The target is a protein adenylyltransferase.

Target sequence: MYVIETLRRHGKEIRERFSVRRMGVFGSYARGDQREGSDVDILVEFDKPTFDNFMDLSIYLKDLLGKEVDLVTPNSLSPYIRPMVEKEVVWCG

Starting nanobody, numbered sequentially rather than by an antibody scheme: EVQLVESGGRLVRTGGSLRLSCAASGFSSSIFGMGWFRQAPGKEREVVAAINLRTKSTWHADSVKGRFTISRDNAKNTVYLQMNSLKPEDTAVYYCAAKAILPRTGEPVTYWGQGTQVTVSS

Co-folded model of the target and the binder:
Amino acid sequence: MYVIETLRRHGKEIRERFSVRRMGVFGSYARGDQREGSDVDILVEFDKPTFDNFMDLSIYLKDLLGKEVDLVTPNSLSPYIRPMVEKEVVWCG
Amino acid sequence: EVQLVESGGRLVRTGGSLRLSCAASGFSSSIFGMGWFRQAPGKEREVVAAINLRTKSTWHADSVKGRFTISRDNAKNTVYLQMNSLKPEDTAVYYCAAKAILPRTGEPVTYWGQGTQVTVSS
């Protein structure tokens, strides 16, 4: 499965349904060293962060990708790892 | 009989700490995630923190980041909210919420607890 391509293809729906400003992939799927069963690490910036936007986007992406999704917002990144994540993230729109 | 039961709310002094818990029972469907909300008098209910129970990813509102931590019991559908460095503006009724996925439709549904009062005095 082509995670980044799939996310880009659905970008308009994701932005409109879940109030996403932009979204990207980091971690193993951004580096290309993922294993079978690896969670997909996704960095999301919401225009309006809500419980439903966070949870429903996570559920939507799990169904779309057929994989568990680790949905992370910038304010959830520790200052320790934030620069590394920002360097490796591949933005999907 | 789907139930979310919050506990741990009480009166505390500014700068104090408090731990809330929320136990989920009666679910026949998988709980995808849980969260904490709060509602102060005359204000809208706002999300405080959320956790994906499948991946353990967490999210915290900016107003509580660094002070509050959501966590879970490894073996159960129970979540906690550790509240440190409490301020009077944290005074509110705190609600637990759960996002479940209906097995037949795949539709996400939100369940709410009854709330627990937290009061932070000067």

All structures and binding outcomes here are computed predictions, not laboratory measurements.

The first trial is G33→S, in the binder's CDR1, where the glycine only grazes target M55. Predicted affinity falls sharply relative to the starting design, which remains the parent sequence. The variant cannot be placed reliably on the target, which suggests that this position has little room for even a small side chain.

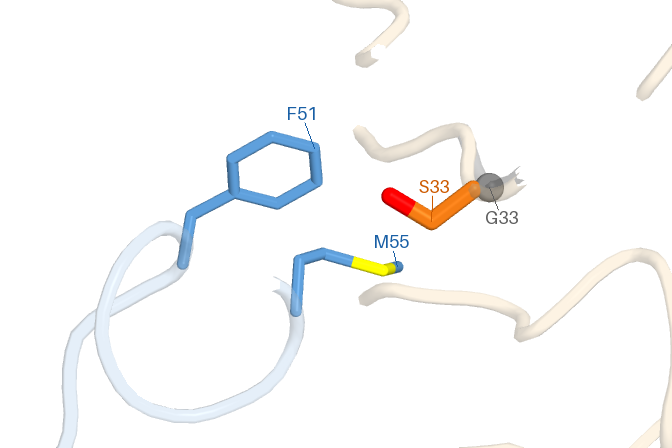
G33→S laid onto the parent's pose, with the old residue in gray, the new one in orange, and target F51 and M55 in blue. Throughout, dashed lines are the polar contacts of just the one model drawn; the text counts only contacts that most of the models share.

T55→I changes a CDR2 threonine that lightly touches target D39, E68, V69 and D70. We'd expect this variant to bind more weakly than the parent sequence. No dependable pose emerges, but these neighbors are mostly acidic and probably suit a hydroxyl better than a larger, purely hydrocarbon side chain.

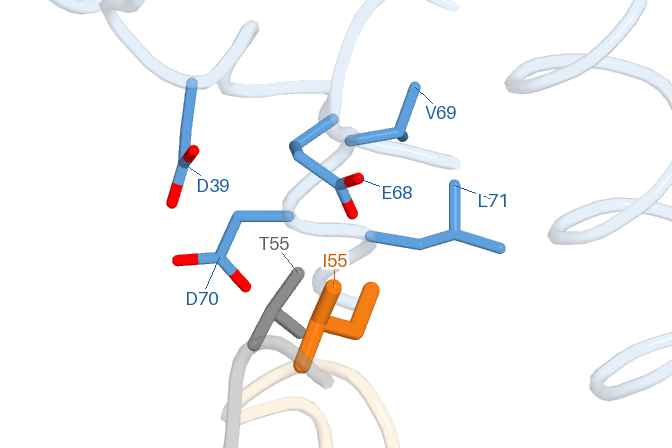
Binder T55→I with target D39, E68, V69, D70 and L71.

N52→L, also in CDR2, replaces an asparagine that brushes target M55, S58 and V69. With this substitution, recognition of the target is predicted to improve. The leucine packs against target F54, M55 and S58, although binder F32 loses its contact with target M55. A nonpolar side chain likely fits this largely hydrophobic helix face better than an amide does. The variant becomes the parent sequence.

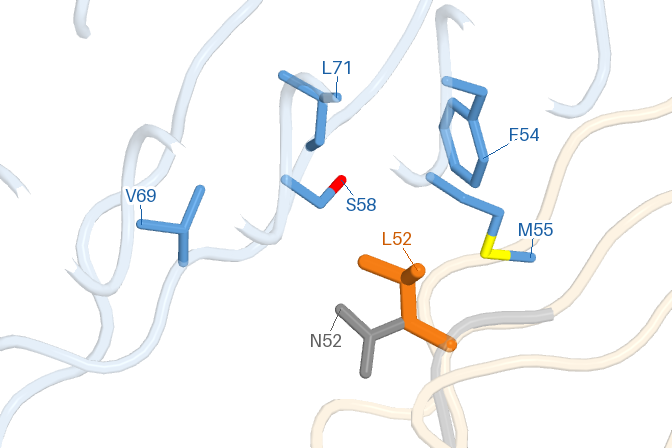
Binder N52→L with target F54, M55, S58, V69 and L71.

T58→N alters a CDR2 residue whose backbone hydrogen-bonds to target S76. The result is a stronger predicted hit than the parent sequence. The asparagine only skims target F54, L71 and S76, so its own contacts do not explain the gain. The benefit may be indirect, since binder T55 now rests against target V69 and hydrogen-bonds to its backbone, though binder R54 also moves near the like-charged target K62. The parent sequence now carries N52→L + T58→N.

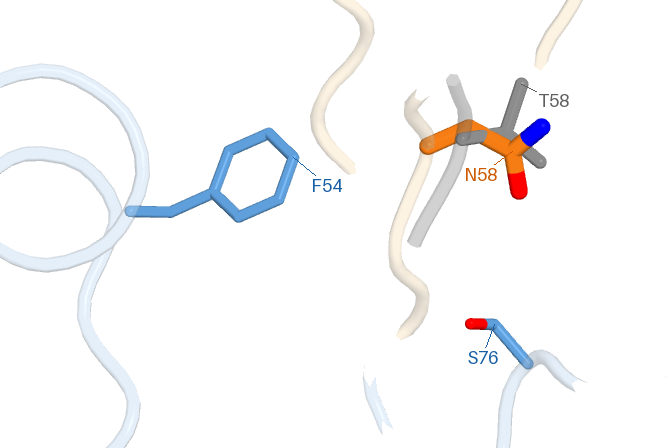
Binder T58→N beside target F54 and S76.

L52→E exchanges the CDR2 leucine lying against target F54, M55 and S58 for an acid. On the modelled evidence, this variant plausibly binds far worse than the parent sequence. The glutamate hydrogen-bonds to target S58, but the leucine's packing is gone. Shielding a charge from water next to phenylalanine and methionine probably costs more than the new hydrogen bonds, here and at binder N58, can repay.

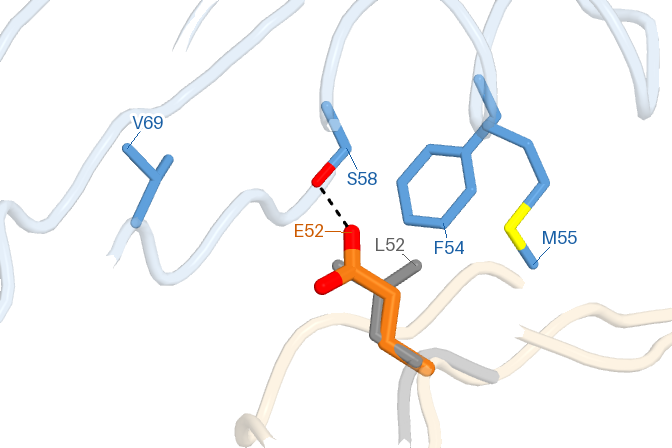
Binder L52→E with target F54, M55, S58 and V69.

G35→M adds a side chain at a CDR1 glycine in marginal contact with target F51. The computed verdict for binding is severe impairment relative to the parent sequence. The variant has no trustworthy pose. One possible reason is that methionine fills space needed by the target's F51 ring.

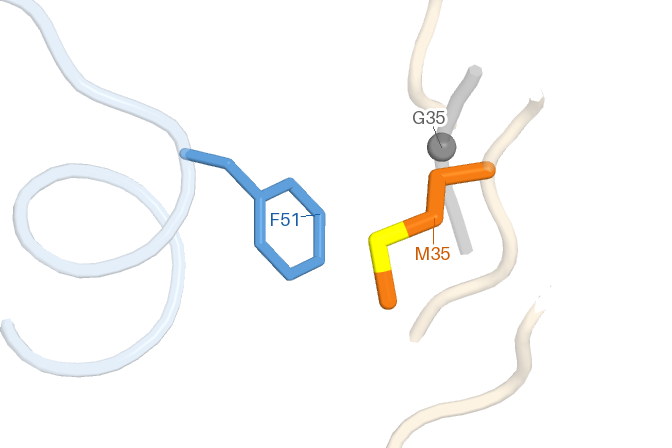
Binder G35→M beside target F51.

S57→F changes a CDR2 serine that, in the parent sequence, sits against target L71 and hydrogen-bonds to its backbone. Predicted affinity decreases greatly. The ring contacts target F54, L71, V72 and S76, but the serine's hydrogen bond disappears, binder T55 lets go of target V69, and binder A50 no longer packs against target F54. The added bulk seems to disturb the fit of CDR2 along the target's strand.

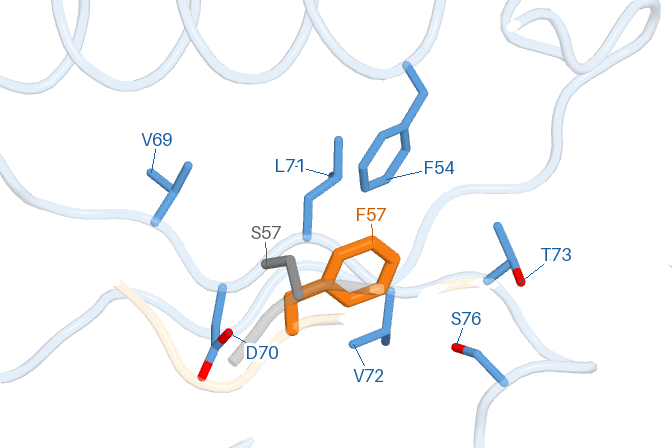
Binder S57→F with target F54, V69 through T73, and S76.

T110→R lies in CDR3, where the threonine just reaches target F51 and D52. We'd expect binding on par with that of the parent sequence. The arginine leans on target F51 and forms a salt bridge with target D52, but these gains may be offset by the cost of desolvating and ordering a long, charged side chain. The substitution is not carried forward.

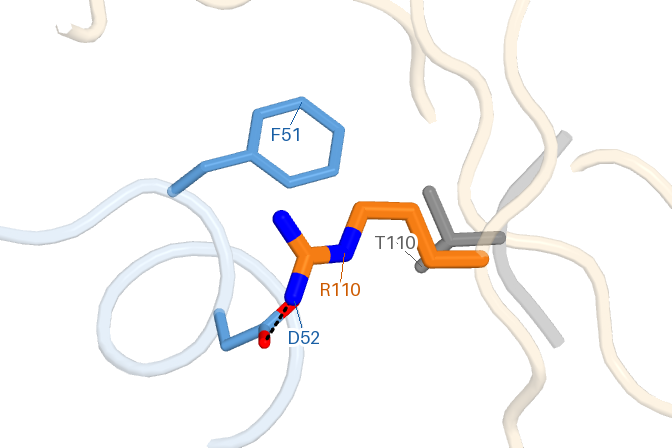
Binder T110→R beside target F51 and D52.

K56→N replaces a CDR2 lysine whose backbone hydrogen-bonds to target D70. Should it be made, recognition of the target is predicted to continue essentially unaltered. The asparagine has no persistent target contact. Binder R54 moves away from the positive charge of target K62, while binder V47 and T55 lose packing against target F51 and V69, respectively. These effects may cancel, and the parent sequence keeps its lysine.

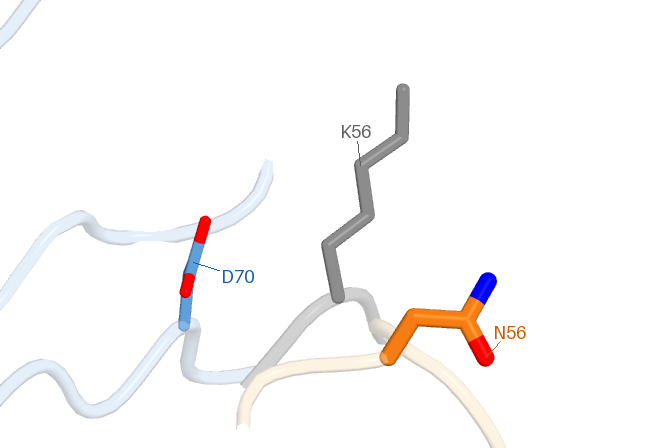
Binder K56→N beside target D70.

L52→I swaps the CDR2 leucine that meets target F54, M55 and S58 for its isomer. The variant is a predicted hit comparable to the parent sequence. Isoleucine covers the same target residues, though binder V47 and T55 lose contacts. Hydrophobic character at about this size appears to matter more than where the side chain branches. Leucine stays.

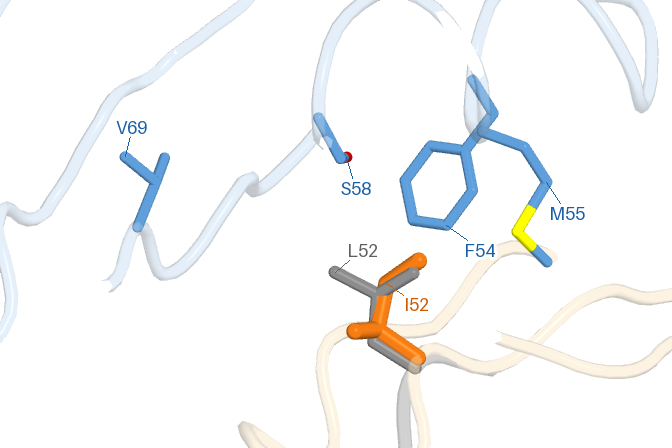
Binder L52→I with target F54, M55, S58 and V69.

T110→Y puts an aromatic ring in place of the CDR3 threonine at the fringe of target F51 and D52. By the prediction, this variant plausibly binds worse than the parent sequence. The tyrosine packs against target D52 and hydrogen-bonds to it. Other contacts shift as well: some form, but binder R54 loses its salt bridge with target E68, and binder L52 leaves target S58. A rigid ring may force a less favorable pose where a flexible arginine does not.

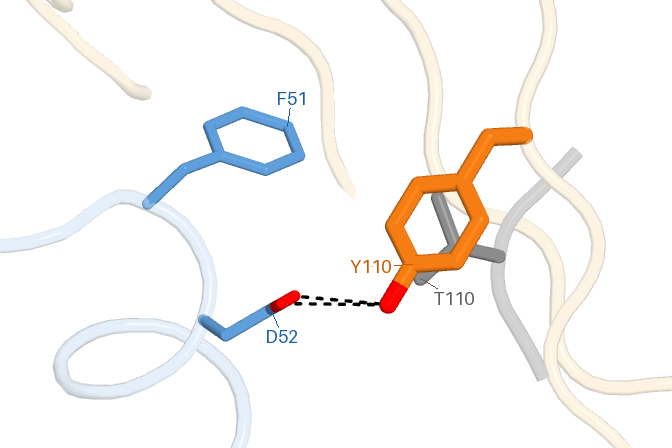
Binder T110→Y beside target F51 and D52.

S57→W replaces the CDR2 serine that hydrogen-bonds to the backbone of target L71. If it is introduced, the predicted verdict is a large loss of binding against the parent sequence. Tryptophan lies against target F54 and V72 without that hydrogen bond, and binder V47, A50 and L52 each lose a contact with the target's helix. As with phenylalanine, a large ring appears to displace more useful interactions than it adds.

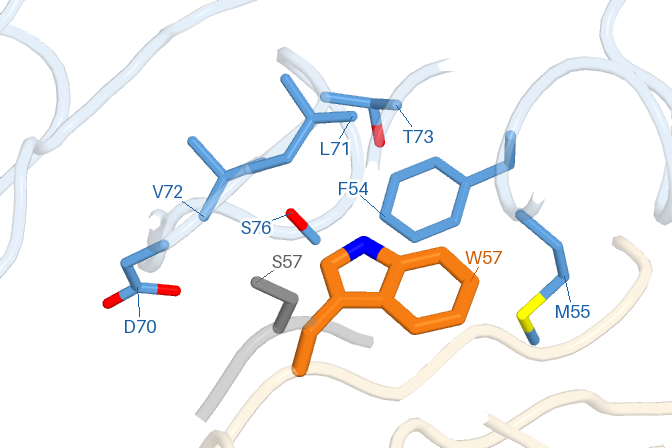
Binder S57→W with target F54, M55, D70 through T73, and S76.

G33→N places an amide at the CDR1 glycine that grazes target M55. Computed affinity drops steeply from that of the parent sequence, and no reliable pose is found. Together with the serine result, this suggests that the position needs either the space or the backbone geometry that glycine allows.

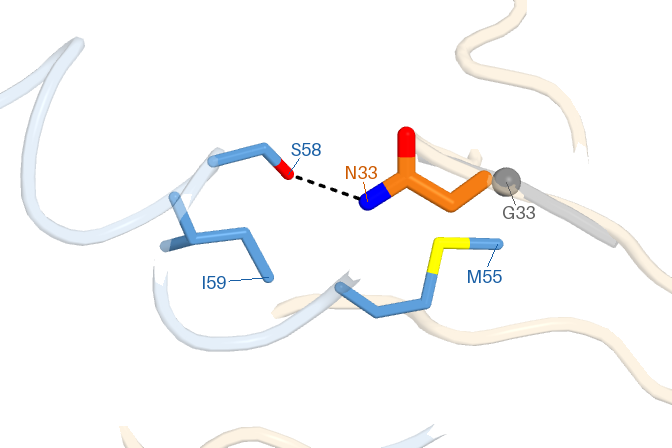
Binder G33→N with target M55, S58 and I59.

F32→L changes the CDR1 phenylalanine resting on target S58 and I59. We'd expect this variant to bind much more weakly than the parent sequence. Leucine keeps only the contact with target I59. In addition, binder L52 comes off target F54, and binder R54 loses its salt bridge with target E68. The broad ring probably helps seat the neighboring CDR2, so hydrophobicity alone does not seem to be enough.

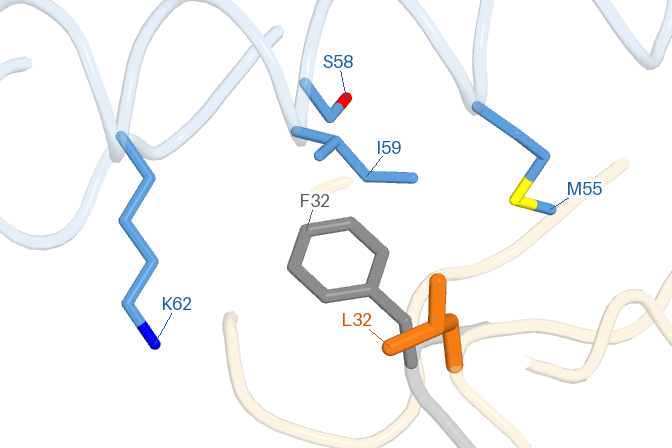
Binder F32→L with target M55, S58, I59 and K62.

K56→G removes the side chain of the CDR2 lysine whose backbone bonds to target D70. With it, recognition of the target is predicted to improve over the parent sequence. Glycine makes no lasting contact itself, and binder V47 and L52 lose some packing, but binder R54 leaves target K62 and gains a salt bridge with target D39. Asparagine at binder position 56 also relieves that like-charge approach, with no net gain, so the likelier explanation is that glycine's flexibility lets the loop form the new salt bridge. The substitution joins the parent sequence.

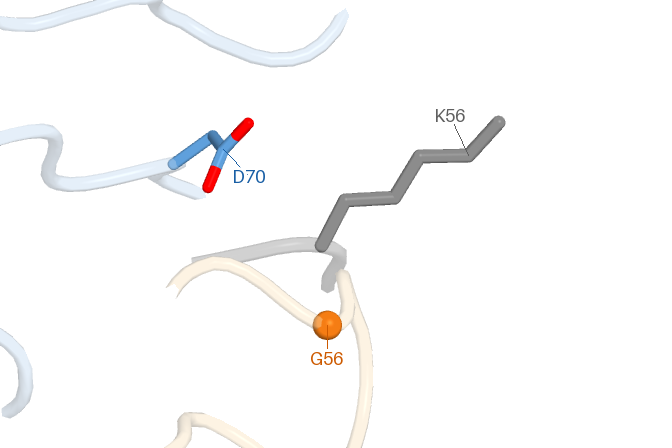
Binder K56→G beside target D70.

G33→S is tried on this updated parent sequence, in which the CDR1 glycine lightly touches target F51 and M55. The variant is a far weaker predicted hit and again lacks a dependable pose. The preference for glycine appears to persist through the changes in CDR2, and the substitution is dropped.

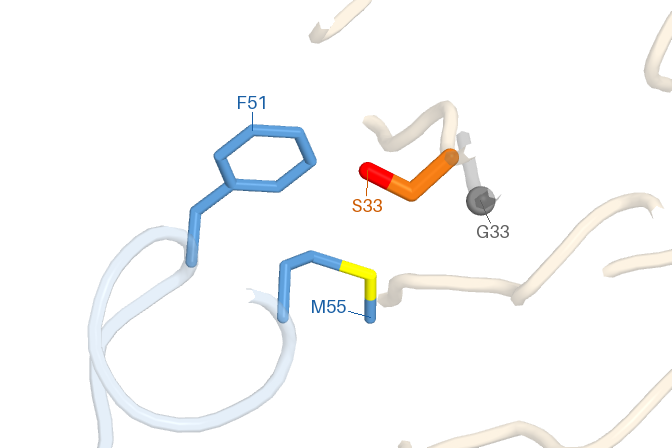
Binder G33→S beside target F51 and M55.

The best design of the series carries N52→L + T58→N + K56→G. It is predicted to bind far better than the starting design, and its interface is modelled with confidence.

Best sequence: EVQLVESGGRLVRTGGSLRLSCAASGFSSSIFGMGWFRQAPGKEREVVAAILLRTGSNWHADSVKGRFTISRDNAKNTVYLQMNSLKPEDTAVYYCAAKAILPRTGEPVTYWGQGTQVTVSS

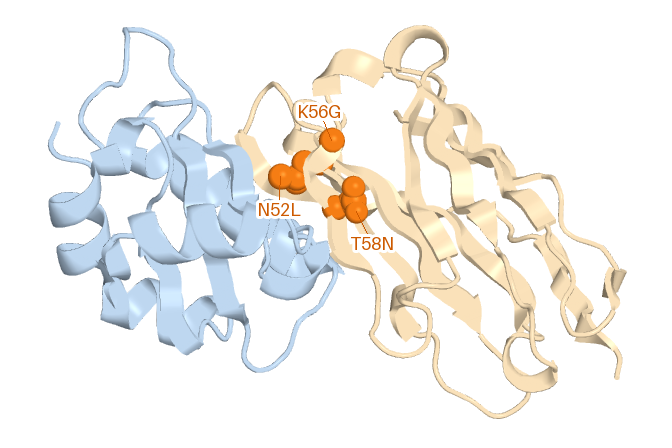
The whole final complex, with the target in pale blue, the binder in pale orange, and side chains that differ from the start as orange spheres.

The predictions favor a binder that covers the hydrophobic face of the target's helix with well-fitted nonpolar groups. Binder F37, A50, A97 and K99 surround target F51, while binder A50, L52 and W59 meet target F54, and binder F32 and I101 cover target I59. Of these positions only 32 and 52 are varied, so the roles of the others rest on the modelled structure alone. Binder position 32 favors phenylalanine over leucine, and position 52 favors a medium-sized aliphatic side chain, either leucine or isoleucine.

Around that core, the modelled interface pairs the target's acids with positive and polar groups. Binder K99 forms salt bridges with target D52 and D56, and binder R54 with target D39 and E68. The small, hydroxyl-bearing binder residues T55 and S57 hydrogen-bond to target D70, and binder K65 to the backbone of target N75. Asparagine at binder position 58 and glycine at 56 are favored too, probably for the way they let their neighbors sit.

The predictions argue against replacing binder G33 or G35, and against an acid at binder position 52, isoleucine at 55, a large aromatic at 57 or tyrosine at 110. They favor preserving the fit of the whole interface over adding contacts at any single residue.